# Fitting an antibody to a helical protein surface

Leucine, valine and isoleucine lie beside charged side chains on this site's helices and neighboring loops. A binder must cover the greasy parts without stranding charges away from water. The target is an HTH marR-type domain-containing protein from a Thermoprotei archaeon, possibly just one domain of it.

Target: MCLEDEEFMVLYAIFKTPSISVNQLYRRLRGRISKVKMIEVLKKLTEAGLVKRVRDPRHKQRIMLFLKDDVQRLARSIVEKTRETAKNSIVERADSLLRKYLIVASKISDPIVRDFLKRLVLAEIAEFLNTNNGLR

Starting antibody Fv: VH: QVQLVQSGAEVKKPGESLKISCKGSGYTSEYELTGWVRQKPGKGLEWVGIILPTEGAARYSPSFQGLVTFSADKSSSTAYLQWSSLQASDTAIYYCARYDLLSRKIAFEVWGQGTTVTVSS VL: QSVLTQPPSASGTPGQRVTISCSGGSSNIGSSSVNWYQQLPATAPKLLIYNDNKRPSGVSDRFSGSKSGTSASLAISGLQSVDEADYFCAADDDSDDPILFGGGTKLTVL

Folding the sequences together gives this model.
Amino acid sequence: MCLEDEEFMVLYAIFKTPSISVNQLYRRLRGRISKVKMIEVLKKLTEAGLVKRVRDPRHKQRIMLFLKDDVQRLARSIVEKTRETAKNSIVERADSLLRKYLIVASKISDPIVRDFLKRLVLAEIAEFLNTNNGLR
Amino acid sequence: QVQLVQSGAEVKKPGESLKISCKGSGYTSEYELTGWVRQKPGKGLEWVGIILPTEGAARYSPSFQGLVTFSADKSSSTAYLQWSSLQASDTAIYYCARYDLLSRKIAFEVWGQGTTVTVSS
Amino acid sequence: QSVLTQPPSASGTPGQRVTISCSGGSSNIGSSSVNWYQQLPATAPKLLIYNDNKRPSGVSDRFSGSKSGTSASLAISGLQSVDEADYFCAADDDSDDPILFGGGTKLTVL
Repeated sequence: MCLEDEEFMVLYAIFKTPSISVNQLYRRLRGRISKVKMIEVLKKLTEAGLVKRVRDPRHKQRIMLFLKDDVQRLARSIVEKTRETAKNSIVERADSLLRKYLIVASKISDPIVRDFLKRLVLAEIAEFLNTNNGLR
Repeated sequence: QVQLVQSGAEVKKPGESLKISCKGSGYTSEYELTGWVRQKPGKGLEWVGIILPTEGAARYSPSFQGLVTFSADKSSSTAYLQWSSLQASDTAIYYCARYDLLSRKIAFEVWGQGTTVTVSS
Repeated sequence: QSVLTQPPSASGTPGQRVTISCSGGSSNIGSSSVNWYQQLPATAPKLLIYNDNKRPSGVSDRFSGSKSGTSASLAISGLQSVDEADYFCAADDDSDDPILFGGGTKLTVL
């Protein structure tokens, strides 16, 4: 079973900004997903236990979003820079991300979590490719 | 067995647009990078850029930034190299090459046959 | 910016050992894998050596690669007339120009 594109976009946005509010998430993703579809995706991901909803103690009507703790930790372990993975070379960096994903994925039985982590690696490689398309 | 087949030779005039293709067959991977390499007549190899077809993300050599555009059609395993306005200095053979991260070779292992582009008035 | 420097030409007689050098810097050869490509006349380049010193399936063991510091070397032993080609080194670079090719070495078999 694979994540739909909208499901991945939501999970990835929450991964990048833990505690993002529902309104902030929509502002980040509008133009790529309708508000109705985003709410449907959030409901599905919450029911699947992949997303947690927490009421903001500072703003009682605001809901903060988090990934399931172990999913957040696994994703961070793949993308976190280390001495060995802090390469600026496109191909060396991409290879390092892929190697870390393969190690982590070999230990995960949940196919949805594996698919999220796989797509996370592709999204991170794409971000790195795009970073230097400006002039230098 | 992986093969890259490129579109046929093109003869163009300065100012014309052009889109050439590179179609992969055989084994495919979501971690496949497609590189573009230029070789002017009698000269060496020049890196033009690289694209990750599954995401559409691309990196251009500084010498080609703003001069060419890469794209890809994931459903047909085809990558494209495109000019909006050709110049005589674009006359060259253009190769596509595959960089498959799953192979762990960190190299362009498979090359297309090349597309000869001639730009003259 | 970073460049990979190769001699423009090299030559040898059949049976000899020929070495082609590739000089770079700490941002490329010094920190990344080096590849070598062979381009026979009027053909596409072909991967000859990858990851500094490894041969793909189908490449003769007469070809060997090595790397020391910021320099790499391709050696061809038992030189044959079919080895007459252009040879290019390549490496990733950790600057804004992330893939470098050397200028190429035309090998002539005398």

Structures and outcomes alike are computed, not measured, with each effect judged by comparing modelled interfaces. Each mutant is built from and compared with the parent, the best design so far. Numbering is sequential along each chain. Binder residues are marked VH or VL; unmarked residues are the target's.

## VH L to Q at position 33 and L to M at position 101

Problem: How do an amide in CDR-H1 and a flexible side chain in CDR-H3 fare?

Solution: The predicted loss is large, and the mutant finds no reliable pose. In the parent, VH L33 grazes V91 and L129, while VH L101 rests on A94 and D95. Either mutation could disturb this largely nonpolar fit.

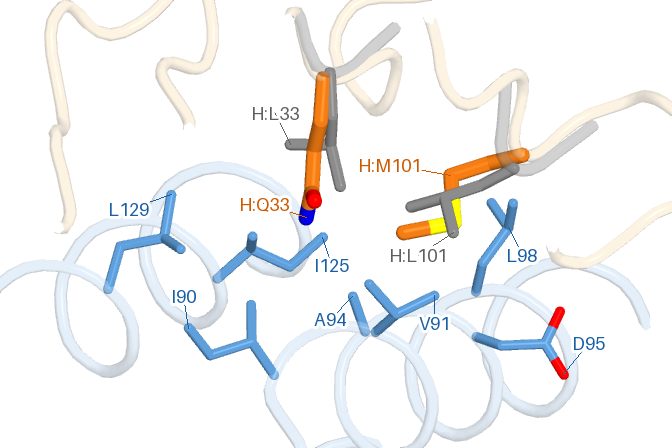
VH Q33 and M101 (orange) replace leucines (gray), overlaid on the parent's pose near target V91, A94 and L129 (blue). Dashes in these pictures mark polar contacts in a single prediction; the description keeps to bonds found in a majority of the models.

## VH Y to D at position 31 and R to E at position 59

Problem: What do acids in CDR-H1 and CDR-H2 do?

Solution: They are computed to be strongly unfavorable, leaving the pose uncertain. The parent's VH Y31 covers L98, K118 and L122, and VH R59 hydrogen-bonds to the F128 and L129 backbone. Carboxylates probably replace neither the ring nor the hydrogen-bond donor.

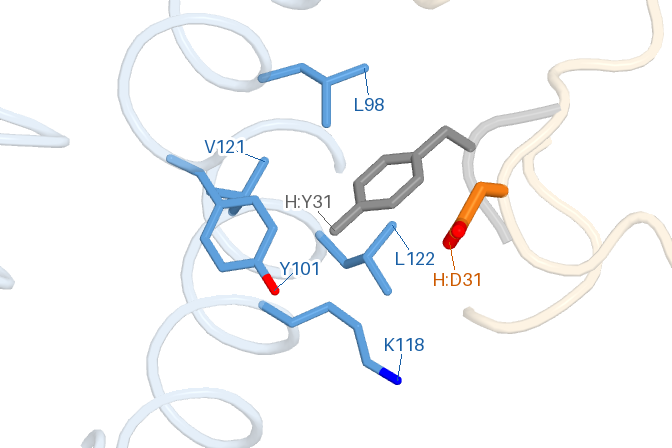
VH Y to D at position 31, overlaid on the parent's pose near L98, K118 and L122.

## VH A to G at position 58 and R to Q at position 59

Problem: What follows from shortening two CDR-H2 neighbors?

Solution: The mutant scores far below the parent, with no dependable placement. VH A58 ordinarily bonds to N133 through its backbone. Glycine may loosen the loop, and glutamine may lack the reach of VH R59, which also lies against I90 and L129.

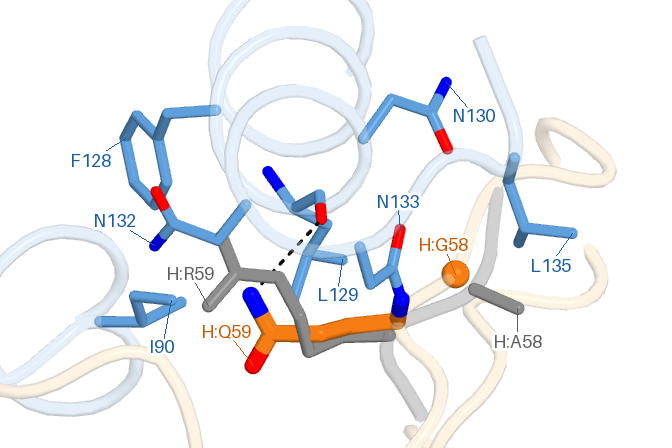
VH A to G at position 58 and R to Q at position 59, near L129 and N133.

## VH Y to S at position 99 and VL S to T at position 31

Problem: How do small hydroxyl side chains suit CDR-H3 and CDR-L1?

Solution: They are predicted to be neutral, so the parent stays. VH S99 gives up the ring's contact with V91, and VL T31 trades a backbone bond to K87 for a brush with E92. New packing between VH I50 and L129 may compensate.

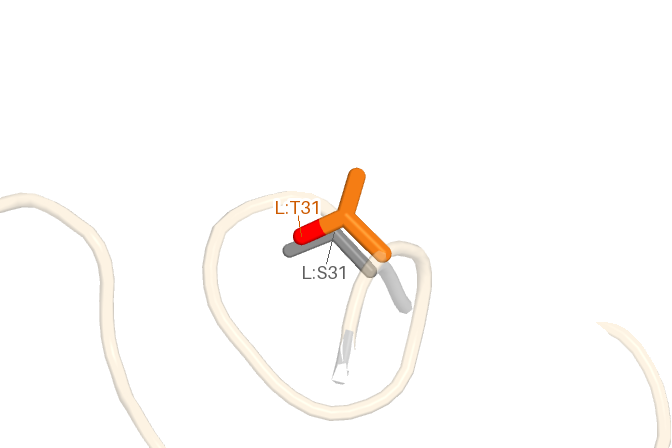
VL S to T at position 31, with no target residue close enough to draw.

## VL D to V at position 92 and D to S at position 94

Problem: What happens when CDR-L3 sheds two charges?

Solution: The mutant is superior by the score and becomes the parent. VL V92 packs against S89 and E92, replacing a hydrogen bond to S89, while VL S94 loses the backbone bond to N88. Removing negative charge near E92 may outweigh those bonds.

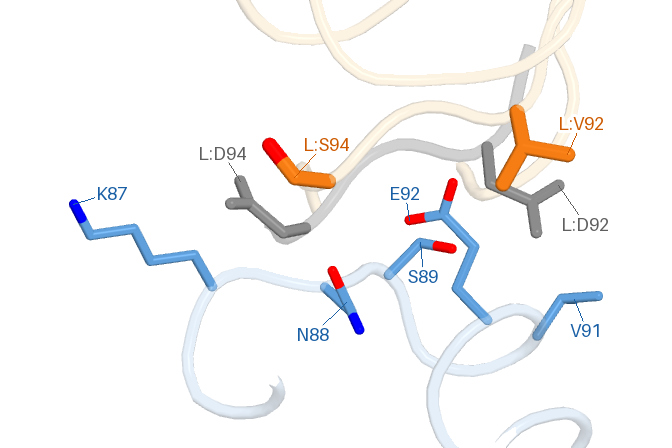
VL D to V at position 92 and D to S at position 94, near S89 and E92.

## VH Y to H at position 31 and VL S to R at position 94

Problem: How do histidine in CDR-H1 and arginine in CDR-L3 compare?

Solution: The pair is predicted to be deleterious. VH H31 only skims L98, where tyrosine covers L98 and L122, suggesting that a smaller, more polar ring fits poorly. VL R94, like the serine, makes only glancing contacts.

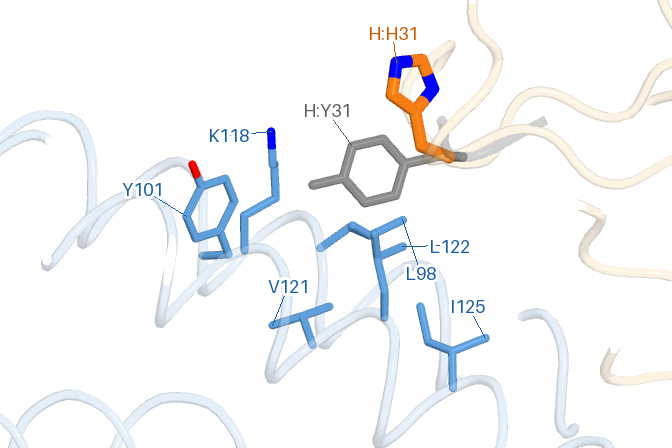
VH Y to H at position 31, near L98 and L122.

## VH Y to F at position 31 and VL D to Q at position 97

Problem: What comes of removing a CDR-H1 hydroxyl and a CDR-L3 charge?

Solution: The result is a predicted gain, and both mutations carry forward. VH F31 adds K118 and V121 to the ring's contacts with L98 and L122, plausibly settling better without a hydroxyl. VL position 97 has no lasting contact either way, though its charge could matter.

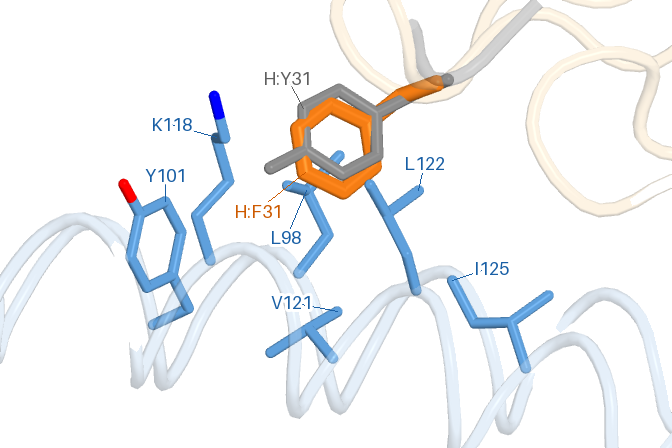
VH Y to F at position 31, near L98, V121 and L122.

## VH E to M at position 55 and A to T at position 58

Problem: How does CDR-H2 respond to methionine and threonine?

Solution: The mutant scores level with the parent and is set aside. VH M55 adds A123 to glutamate's contacts with L122 and A126, and the VH T58 backbone bonds to N130 and N133. These contacts do not explain the unchanged result.

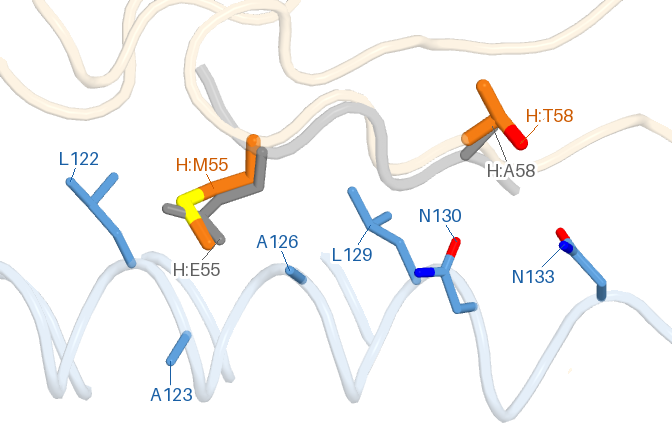
VH E to M at position 55 and A to T at position 58, near A123 and N130.

## VH E to M at position 55 and I to L at position 106

Problem: How does that methionine fare alongside leucine in CDR-H3?

Solution: This combination scores above the parent and replaces it. VH M55 again lines the nonpolar L122, A123 and A126, while VH L106 sits against D95, which isoleucine only grazes. VH F31 also reaches I125. The leucine may matter, but it is never tested alone.

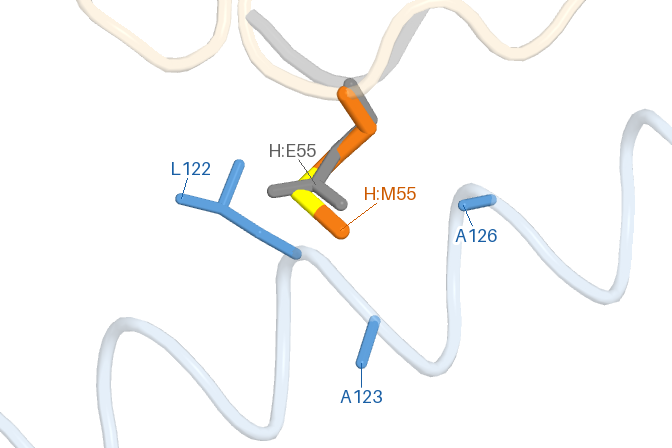
VH E to M at position 55, near L122, A123 and A126.

## VH M to L at position 55 and L to A at position 101

Problem: What do shorter nonpolar side chains do in CDR-H2 and CDR-H3?

Solution: The mutant is far inferior by the score. VH L55 misses A123, VH A101 touches D95 instead of A94, and VH F31 loses I125. Less complete packing is a plausible cause.

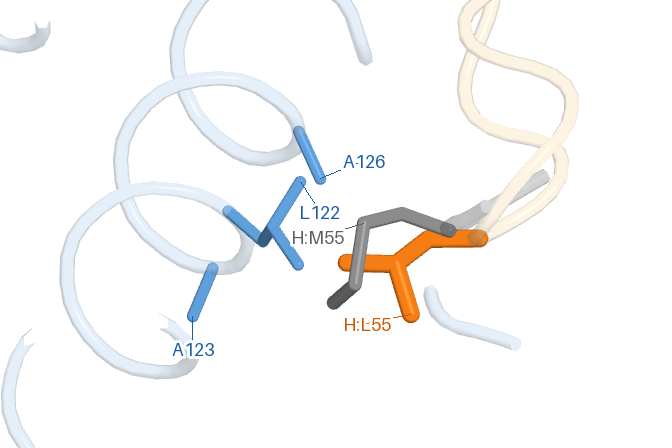
VH M to L at position 55, near L122, A123 and A126.

## VH E to V at position 32 and VL V to T at position 92

Problem: What if CDR-H1 loses an acid and CDR-L3 gains a hydroxyl?

Solution: The computed effect is negligible, and neither mutation is kept. VH position 32 forms no persistent contact. VL T92 retains valine's packing on V91 and E92 and hydrogen-bonds to E92, but VL S32 loses its own bond there, perhaps an even trade.

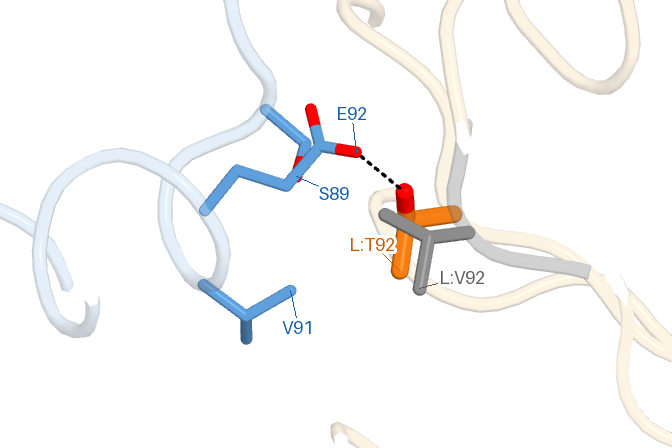
VL V to T at position 92, near V91 and E92.

## VH E to L at position 30 and L to V at position 101

Problem: How do leucine in CDR-H1 and valine in CDR-H3 perform?

Solution: A large predicted loss follows. VH L30 still touches K118 but cannot form glutamate's salt bridge. VH V101 adds D95 and L98 to its A94 contact, yet VH F31 loses I125 and VH R59 stops packing against L129. Both charge pairing and fit may suffer.

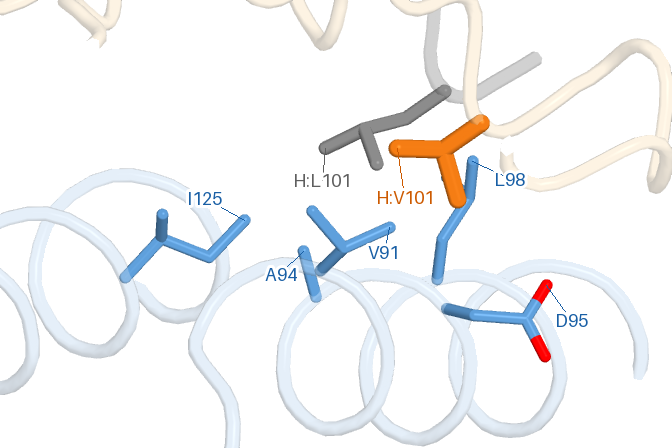
VH L to V at position 101, near A94, D95 and L98.

## VH E to R at position 30 and F to Q at position 31

Problem: How does CDR-H1 take a charge reversal and an amide?

Solution: The pair is predicted to be severely deleterious, and no trustworthy pose emerges. VH R30 would likely repel K118, while VH Q31 removes the ring spanning L98, V121, L122 and I125.

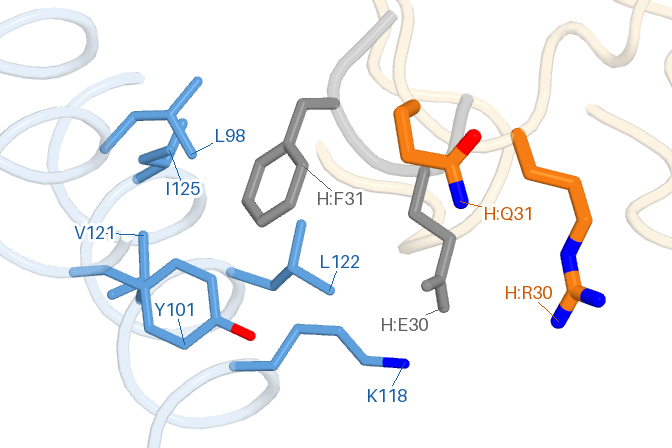
VH E to R at position 30 and F to Q at position 31, overlaid on the parent's pose near K118 and L122.

## VH T to I at position 34 and L to A at position 102

Problem: What do isoleucine in CDR-H1 and alanine in CDR-H3 change?

Solution: They are computed to be neutral, and the parent stands. VH position 34 has no stable contact before or after. VH A102 keeps only a faint touch on L98, suggesting that leucine's fuller packing is dispensable.

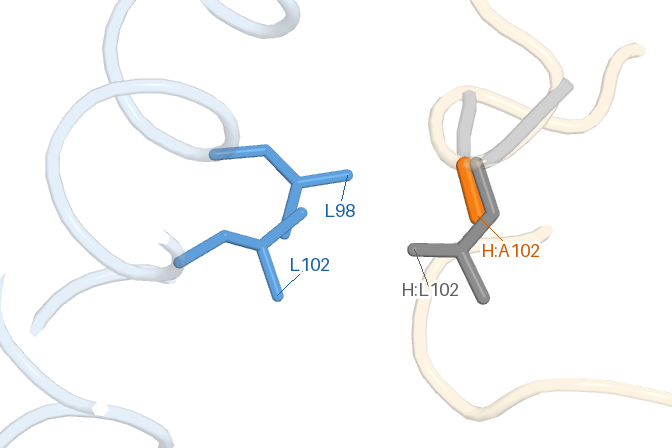
VH L to A at position 102, near L98 and L102.

## The final design

The best design carries VH F31, M55 and L106 with VL V92, S94 and Q97. It scores far above the start, with a confidently predicted interface.

Final sequence: VH: QVQLVQSGAEVKKPGESLKISCKGSGYTSEFELTGWVRQKPGKGLEWVGIILPTMGAARYSPSFQGLVTFSADKSSSTAYLQWSSLQASDTAIYYCARYDLLSRKLAFEVWGQGTTVTVSS VL: QSVLTQPPSASGTPGQRVTISCSGGSSNIGSSSVNWYQQLPATAPKLLIYNDNKRPSGVSDRFSGSKSGTSASLAISGLQSVDEADYFCAAVDSSDQPILFGGGTKLTVL

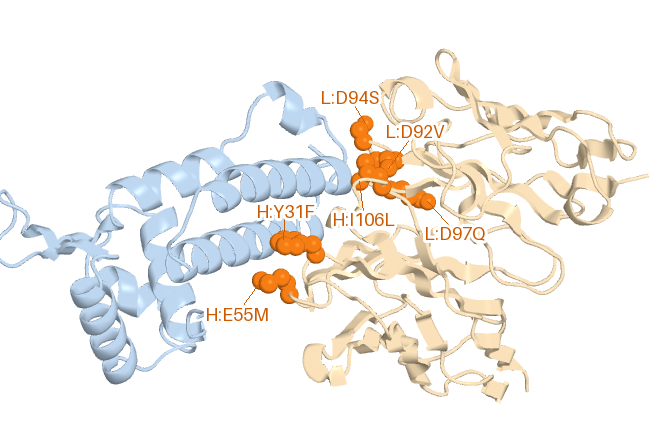
The final complex, with the target pale blue, the binder pale orange and mutated side chains as orange spheres.

## What this target wants

Because mutations come in pairs, individual preferences are inferences. The predictions favor nonpolar cover for the helices: phenylalanine at VH 31 over L98, V121, L122 and I125, methionine at VH 55 along L122, A123 and A126, and leucine at VH 101 and 106 against A94 and D95.

They also favor keeping VH E30 paired with K118 and VH R59 bonded to the backbone around L129. The VH R104 salt bridge to D95 persists but is untested. Near E92, uncharged valine or threonine suits VL 92.

Avoid aspartate, histidine or glutamine at VH 31, and be wary of replacing VH E30, R59 or L101: every mutant that does so shows a large predicted loss.